# Fitting a minibinder to a Roadblock/LAMTOR2 domain

How can a small helical protein grip a surface that mixes hydrophobic patches with charged and polar groups? The target, an archaeal Roadblock/LAMTOR2 domain-containing protein, offers methionine, valine and very small residues on a helical face, alongside arginines and an aspartate-bearing loop.

Target: MSKKGIFEEMRKILVKLEETTPDVFASAIIRKDGLIVASAVPEEVNKRVFAAMAASALGASSRALKELKQGNLKRLLVEGEGGQMVLMEAGQLVLTTLIRKDANLGLVFMNLEKVVDELKKYA

Starting 64-residue binder: SELEKLLEALENGEEISFEEFSSLYAKNIQKMSDDELVKMGRVYAFFAYNPDNTPEKIKEILSQ

This is the structural model for those sequences.
């Protein structure tokens, strides 16, 4: 499968995630080094800045857990007044999502885990 | 500026420790331009997983 075909498949995965999980209103797939791979985000979002910031936050958090002997990172949740951002690793890829304030996080996490499992085919 | 000089040095393959880099990142992140944030954030993300890595890989990231 070509590089363009892989990026398009990943974009389709994000669109489907947002369609089947209404509390997720934006999503992207990035590399751990902050390079964006695919996105389904609002137009006003600066994707390159977002990807770099998400990757650095994830890296810092993952390293902190290891140094504090808390094991491997499961997920990073950043709660803001307007909602939440959740990051999950899939090998060298990272699923990033923006989640509505009053979301059912248990259900959202279940759906995010399914997407992470799918993404491992490309990692 | 301090960040511009750092980025130029890293683009030329000069070394920096993760401790020094992360200190500068944390100190300046709120005031970085978009371009600085992309470059610094990507280097930080790489460094956080690869603290003993070589200047060549950092140079490669900055060229992308």
């Amino acid at each position: 499968m070509s590089k363009k075909g892989i990026f398009e498949e990943m974009r389709k995965i994000l669109v489907k995630l947002e369609e089947t999980t209404p509390d997720v209103f934006a999503s992207a797939i990035i590399r751990k080094d902050g390079l964006i791979v695919a996105s389904a985000v609002p137009e006003e979002v600066n994707k390159r800045v977002f990807a770099a910031m998400a990757a650095s936050a994830l890296g810092a958090s993952s390293r902190a857990l290891k140094e504090l002997k808390q094991g491997n990172l499961k997920r990073l949740l950043v709660e803001g007044e307007g909602g939440q951002m959740v990051l999950m690793e899939a090998g060298q890829l990272v699923l990033t999502t923006l989640i509505r304030k009053d979301a059912n996080l248990g259900l959202v996490f279940m759906n995010l885990e399914k997407v992470v499992d799918e993404l491992k085919k490309y990692a | 500026s301090e960040l511009e000089k750092l980025l130029e040095a890293l683009e030329n393959g000069e070394e920096i420790s993760f401790e020094e880099f992360s200190s500068l990142y944390a100190k300046n992140i709120q005031k970085m331009s978009d371009d600085e944030l992309v470059k610094m954030g990507r280097v930080y993300a790489f460094f956080a997983y690869n603290p003993d890595n070589t200047p060549e890989k950092i140079k490669e990231i900055l060229s992308q």

All structures and binding effects here are computed, not measured. Each trial changes the template, the best design so far. Residues belong to the binder unless marked as the target's.

## Y25F and R42M

Problem: What happens when helices 2 and 3 each lose a polar group?

Solution: Computed binding drops sharply, with no reliable pose. Y25F removes a hydroxyl at the target's S56. Methionine cannot reproduce R42's salt bridge and backbone hydrogen bond to target D33, a plausible cost.

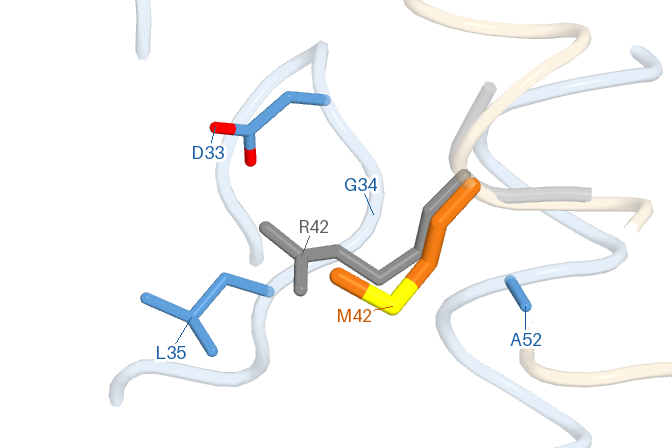
R42M beside target D33, G34, L35 and A52, with the old side chain gray, the new one orange and the target blue. Dashes in these pictures mark polar contacts in a single prediction; some don't hold up in repeat predictions, and the text doesn't count them.

## D34M, R42Q, F47L and A48L

Problem: Can helix 3 trade two charges for neutral residues and take two leucines?

Solution: The calculation strongly disfavors this and leaves the placement uncertain. The changes remove D34's hydrogen-bonding group at target N46 and R42's charge. Leucine may also crowd target G59, where A48 fits, while F47 only grazed the target.

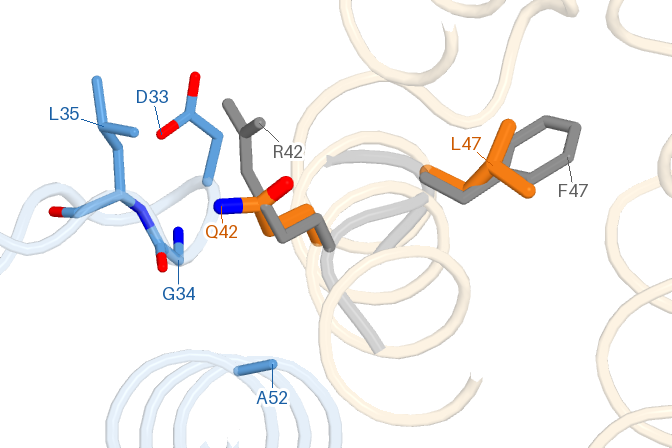
R42Q and F47L overlaid on the earlier pose, with target D33, G34, L35 and A52.

## Y25F, F47M, Y49I and K57Q

Problem: How does the binder fare with fewer aromatic rings and hydroxyls?

Solution: Computed binding goes up, making this the template. F25 still rests on target S56. I49 keeps target K32 and G59 but gives up tyrosine's hydrogen bond to target E89. M47 and Q57 contribute little direct contact.

The backbones of G41 and A48 gain hydrogen bonds to target S56 and R63, and F46 meets target D33. Helix 3 may sit better, though no single change can take credit.

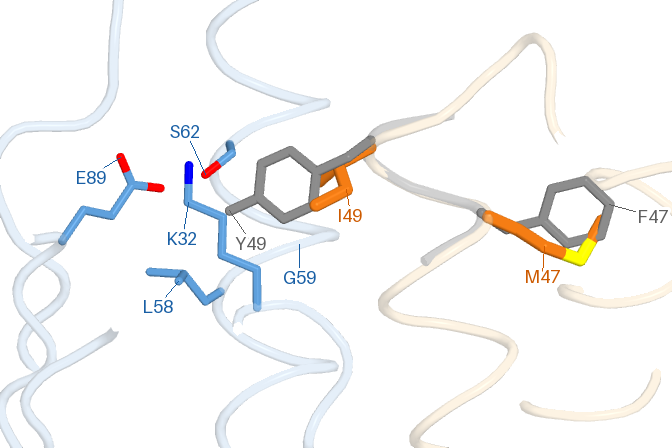
Y49I and F47M with target K32, G59, S62 and E89.

## F25Y, D34E, R42K and I49L

Problem: Are close chemical relatives interchangeable here?

Solution: This set scores far below the template, without a dependable pose. Glutamate lengthens D34, and leucine rebranches I49. Lysine keeps R42's charge but lacks its broad guanidinium group, so geometry may matter at target D33.

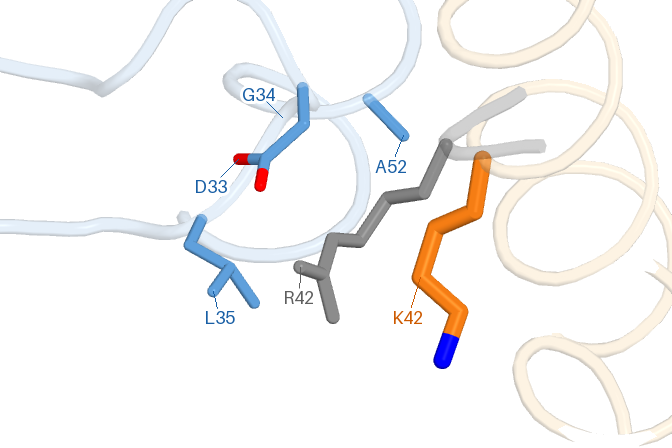
R42K beside target D33, G34, L35 and A52.

## D34Q, L37P, G41A and Q64E

Problem: What follows from altering helix 3's early turns and the binder's tail?

Solution: Predicted binding weakens greatly, and no clear pose emerges. Proline could distort the helix where L37 meets target M53, and alanine could crowd G41's approach to target S56. D34 also loses its charge, while Q64 was peripheral.

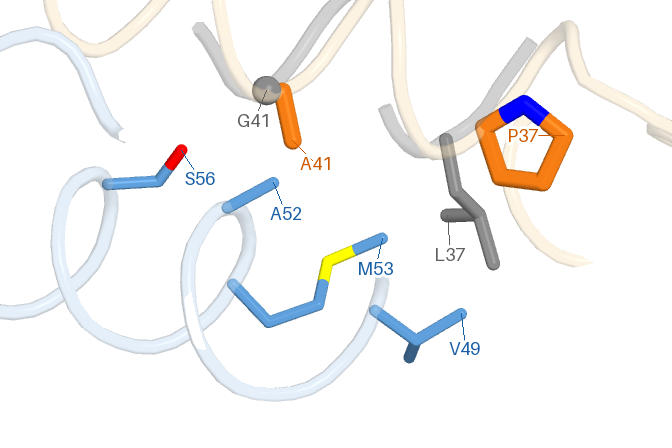
G41A and L37P with target V49, A52, M53 and S56.

## D34S, A48S, I49V and I61T

Problem: Do small or polar replacements suit helices 3 and 4?

Solution: They are predicted to diminish binding severely, leaving the pose unresolved. Serine may fall short of D34's partner, target N46. A48S adds polarity against target G59, valine offers target K32 less surface, and I61 made little contact.

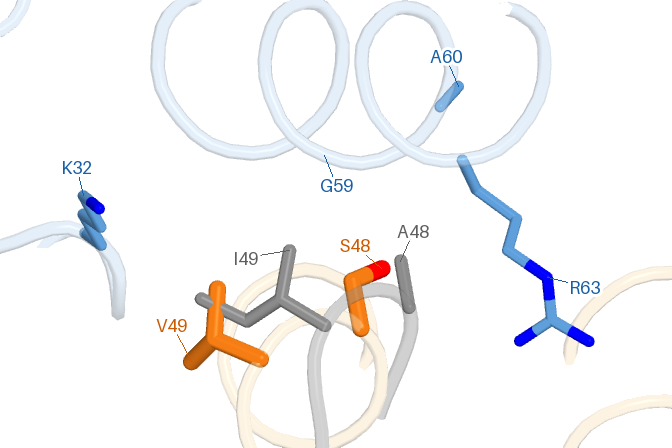
A48S and I49V with target K32, G59, A60 and R63.

## F18Y and D34K

Problem: What does a hydroxyl on helix 2 do alongside a charge reversal on helix 3?

Solution: Computed binding falls steeply, with no trustworthy pose. Tyrosine preserves the ring that lay against target R63. Lysine is the more disruptive swap, since it cannot accept a hydrogen bond from target N46 as aspartate can.

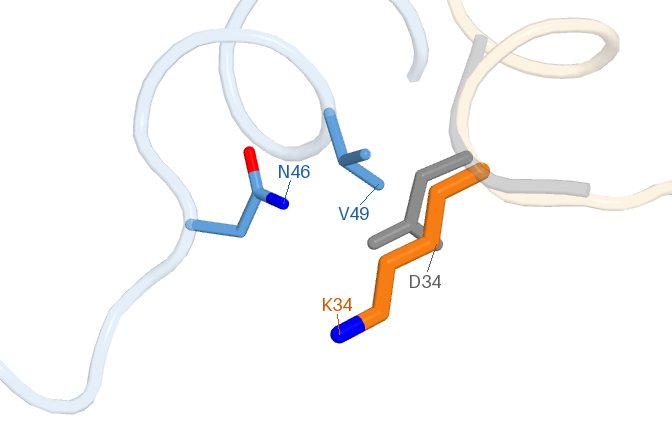
D34K beside target N46 and V49.

## Y44R, A45T, F46Y and I49T

Problem: Can the far end of helix 3 become more polar?

Solution: The variant is heavily disfavored, and its placement is unclear. Arginine replaces a ring lying on target S56 and A60, while hydroxyls arrive at positions facing target K32, D33 and A55. Burying these groups may be costly.

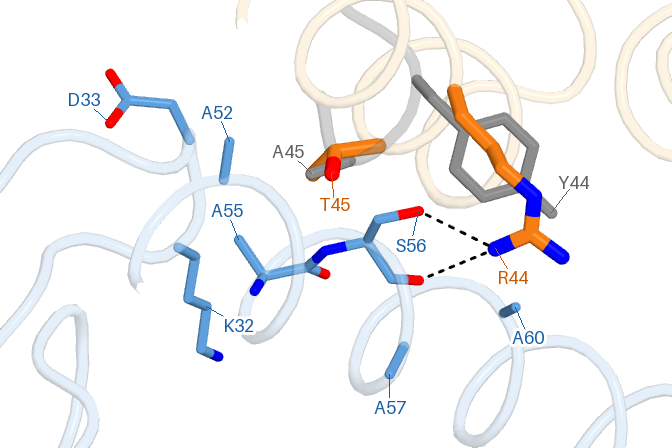
A45T and Y44R with target D33, A55, S56 and A60.

## F18Y and L37K

Problem: What if tyrosine 18 comes with lysine at 37?

Solution: The pair is predicted to strengthen binding and becomes the template. Y18 stays against target R63. K37 touches target V49 as well as M53, probably through its hydrocarbon stem, although F25 and G41 lose their contacts with target S56. With F18Y tolerated here, D34K looks responsible for the previous pairing's loss.

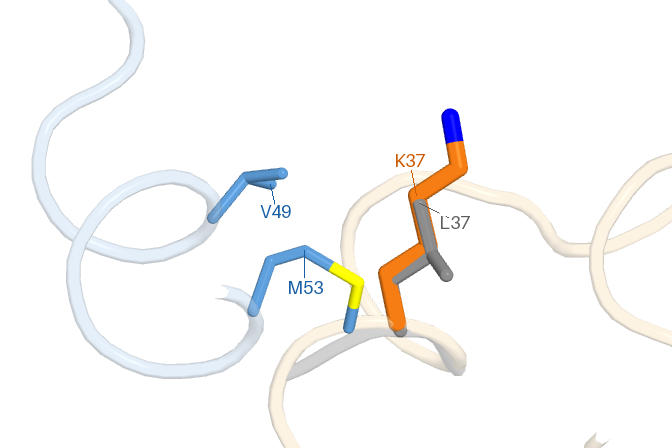
L37K beside target V49 and M53.

## Y18F, I29L, D34E and K37L

Problem: How does reverting that pair combine with two conservative swaps?

Solution: Computed binding goes down substantially. L37 loses target V49, and I61 loses target D33. Yet F18 and E34 keep their predecessors' partners, L29 still skims target M53, and G41 regains its hydrogen bond. The contacts hardly explain so large a drop.

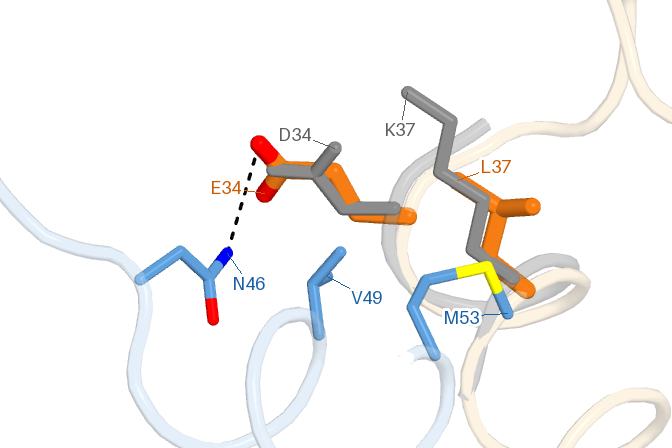
K37L and D34E with target N46, V49 and M53.

## Y18F, F25V, V38L and I61V

Problem: Can hydrophobic bulk be redistributed across three helices?

Solution: This scores well below the template and yields no convincing pose. Valines shorten F25, now on target M53, and I61, on target D33. Leucine may overfill V38's place against target R48 and V49.

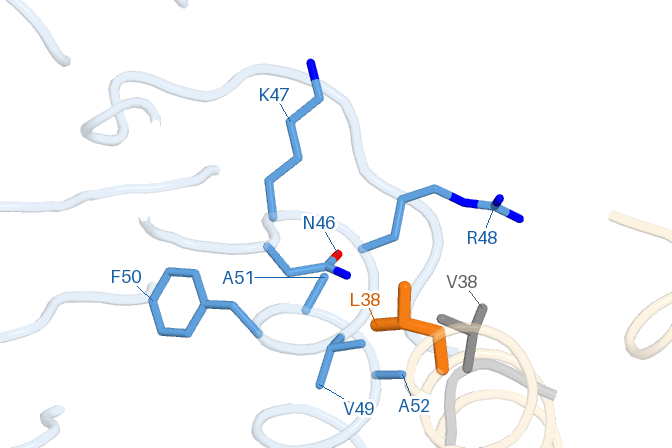
V38L overlaid on the earlier pose, near target R48, V49 and A52.

## K31S and Y44H

Problem: What do smaller polar residues bring to helices 2 and 3?

Solution: The calculation favors them, and both enter the template. H44 hydrogen-bonds to target S56, where tyrosine simply packed, while K37 loses target M53. Position 31 has no consistent contact before or after, so histidine is the likelier contributor.

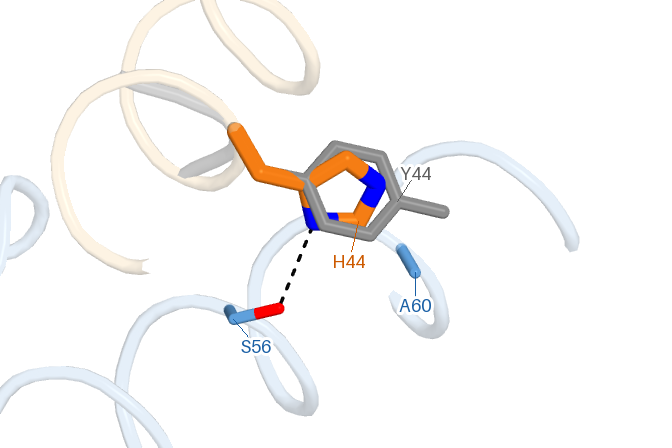
Y44H beside target S56 and A60.

## H44Y and M47W

Problem: How do two larger rings fare on helix 3?

Solution: Predicted binding diminishes markedly. Y44 covers target S56 and A60 but loses the hydrogen bond. W47 finds no lasting partner, and target R63 loses Y18 and the backbone hydrogen bonds from positions 47 and 48. Tryptophan may displace this end of the helix.

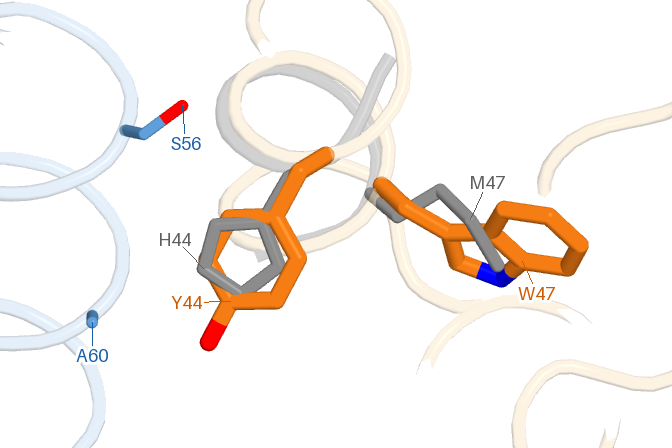
H44Y and M47W with target S56 and A60.

## Y18E, H44K, A45E and I61L

Problem: Can the interface accommodate three new charges?

Solution: Computed binding plunges, and the pose is uncertain. Glutamate at 18 could pair with target R63, but at 45 it would bring bulk and like charge to target D33. H44K removes the ring bonded to target S56, while I61L is peripheral.

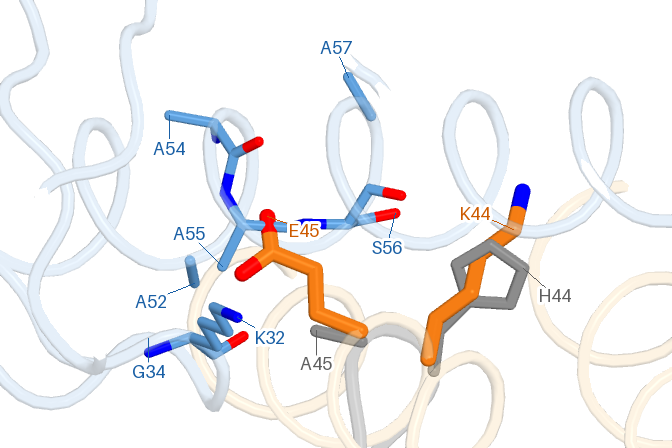
A45E and H44K overlaid on the earlier pose, near target G34, A55 and S56.

## K37I and A45F

Problem: What does a more hydrophobic helix 3 do?

Solution: It is predicted to weaken binding greatly, with no settled pose. Isoleucine replaces K37's flexible stem at target V49. Phenylalanine probably needs more room than A45 has against target D33 and A55.

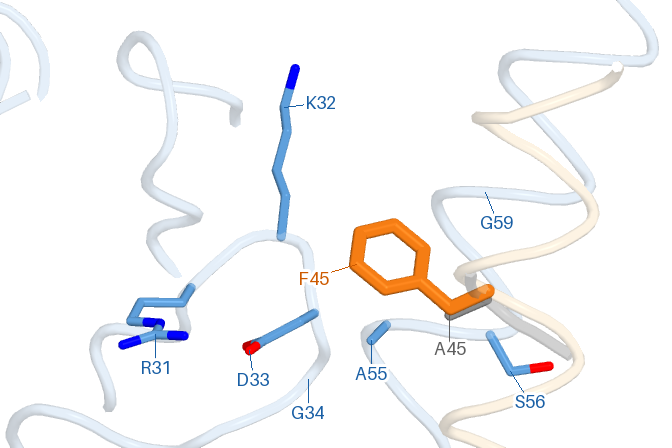
A45F amid target D33, G34, A55 and S56.

## F25Y, G41R, R42E and I61V

Problem: Can helix 3's arginine move back one position, with glutamate taking its place?

Solution: The variant scores far lower and lacks a reliable pose. Glutamate would likely repel target D33, despite target R31 nearby. Arginine at 41 may crowd target A52, M53 and S56. The other changes are milder chemically.

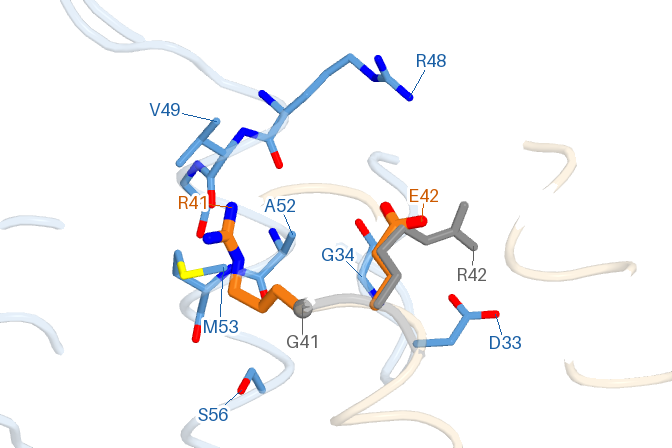
R42E and G41R overlaid on the earlier pose, near target D33, A52, M53 and S56.

## F25M and R42T

Problem: How do methionine on helix 2 and threonine on helix 3 compare?

Solution: Both together are strongly disfavored by the calculation. M25 keeps target M53, but T42 only brushes target D33 and A52, losing arginine's salt bridge and hydrogen bond. A45 also leaves target D33. Losing the grip on this loop is the likeliest cause.

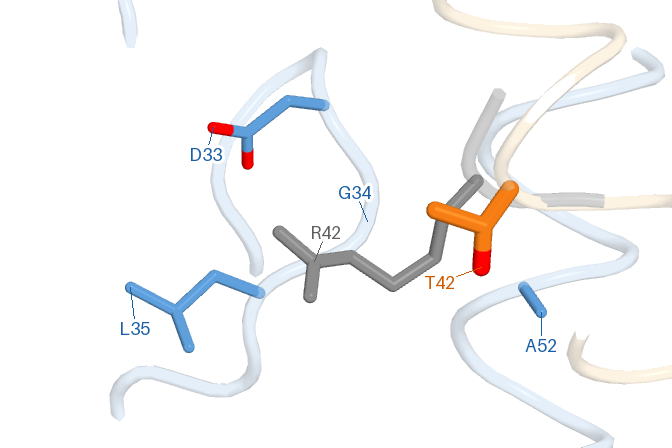
R42T beside target D33, G34, L35 and A52.

## What this target wants

The best design carries F18Y, Y25F, K31S, L37K, Y44H, F47M, Y49I and K57Q. It scores far above the start, with a confidently predicted interface.

Final binder: SELEKLLEALENGEEISYEEFSSLFAKNIQSMSDDEKVKMGRVHAFMAINPDNTPEQIKEILSQ

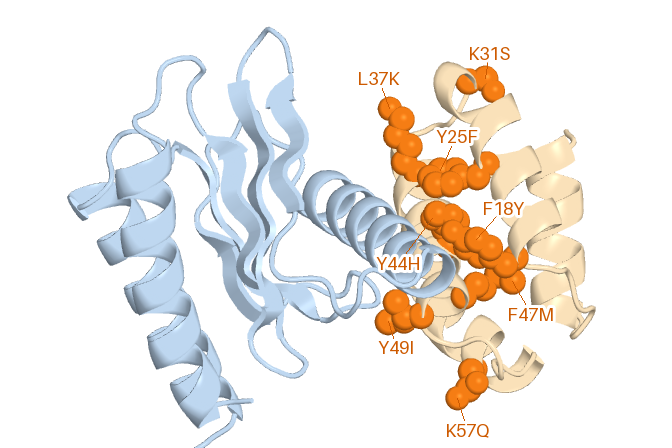
The final complex, with the target pale blue, the binder pale orange and side chains that differ from the start as orange spheres.

Helix 3 carries most of the interface. The predictions favor arginine at 42 for the target's D33 loop, aspartate at 34 for target N46, and histidine at 44 for target S56. They favor small residues at 41, 45 and 48, where the helices approach closely.

Around these, the preferred packing puts K37 and V38 on target V49, F46 on target D33, and I49 on target K32. Helix 2 adds aromatic rings, Y18 on target R63 and F25 on target M53.

The calculations argue against replacing R42 or D34, even conservatively, enlarging G41, A45 or A48, and placing tryptophan at 47. Because every trial combines changes, each single-position preference remains an inference.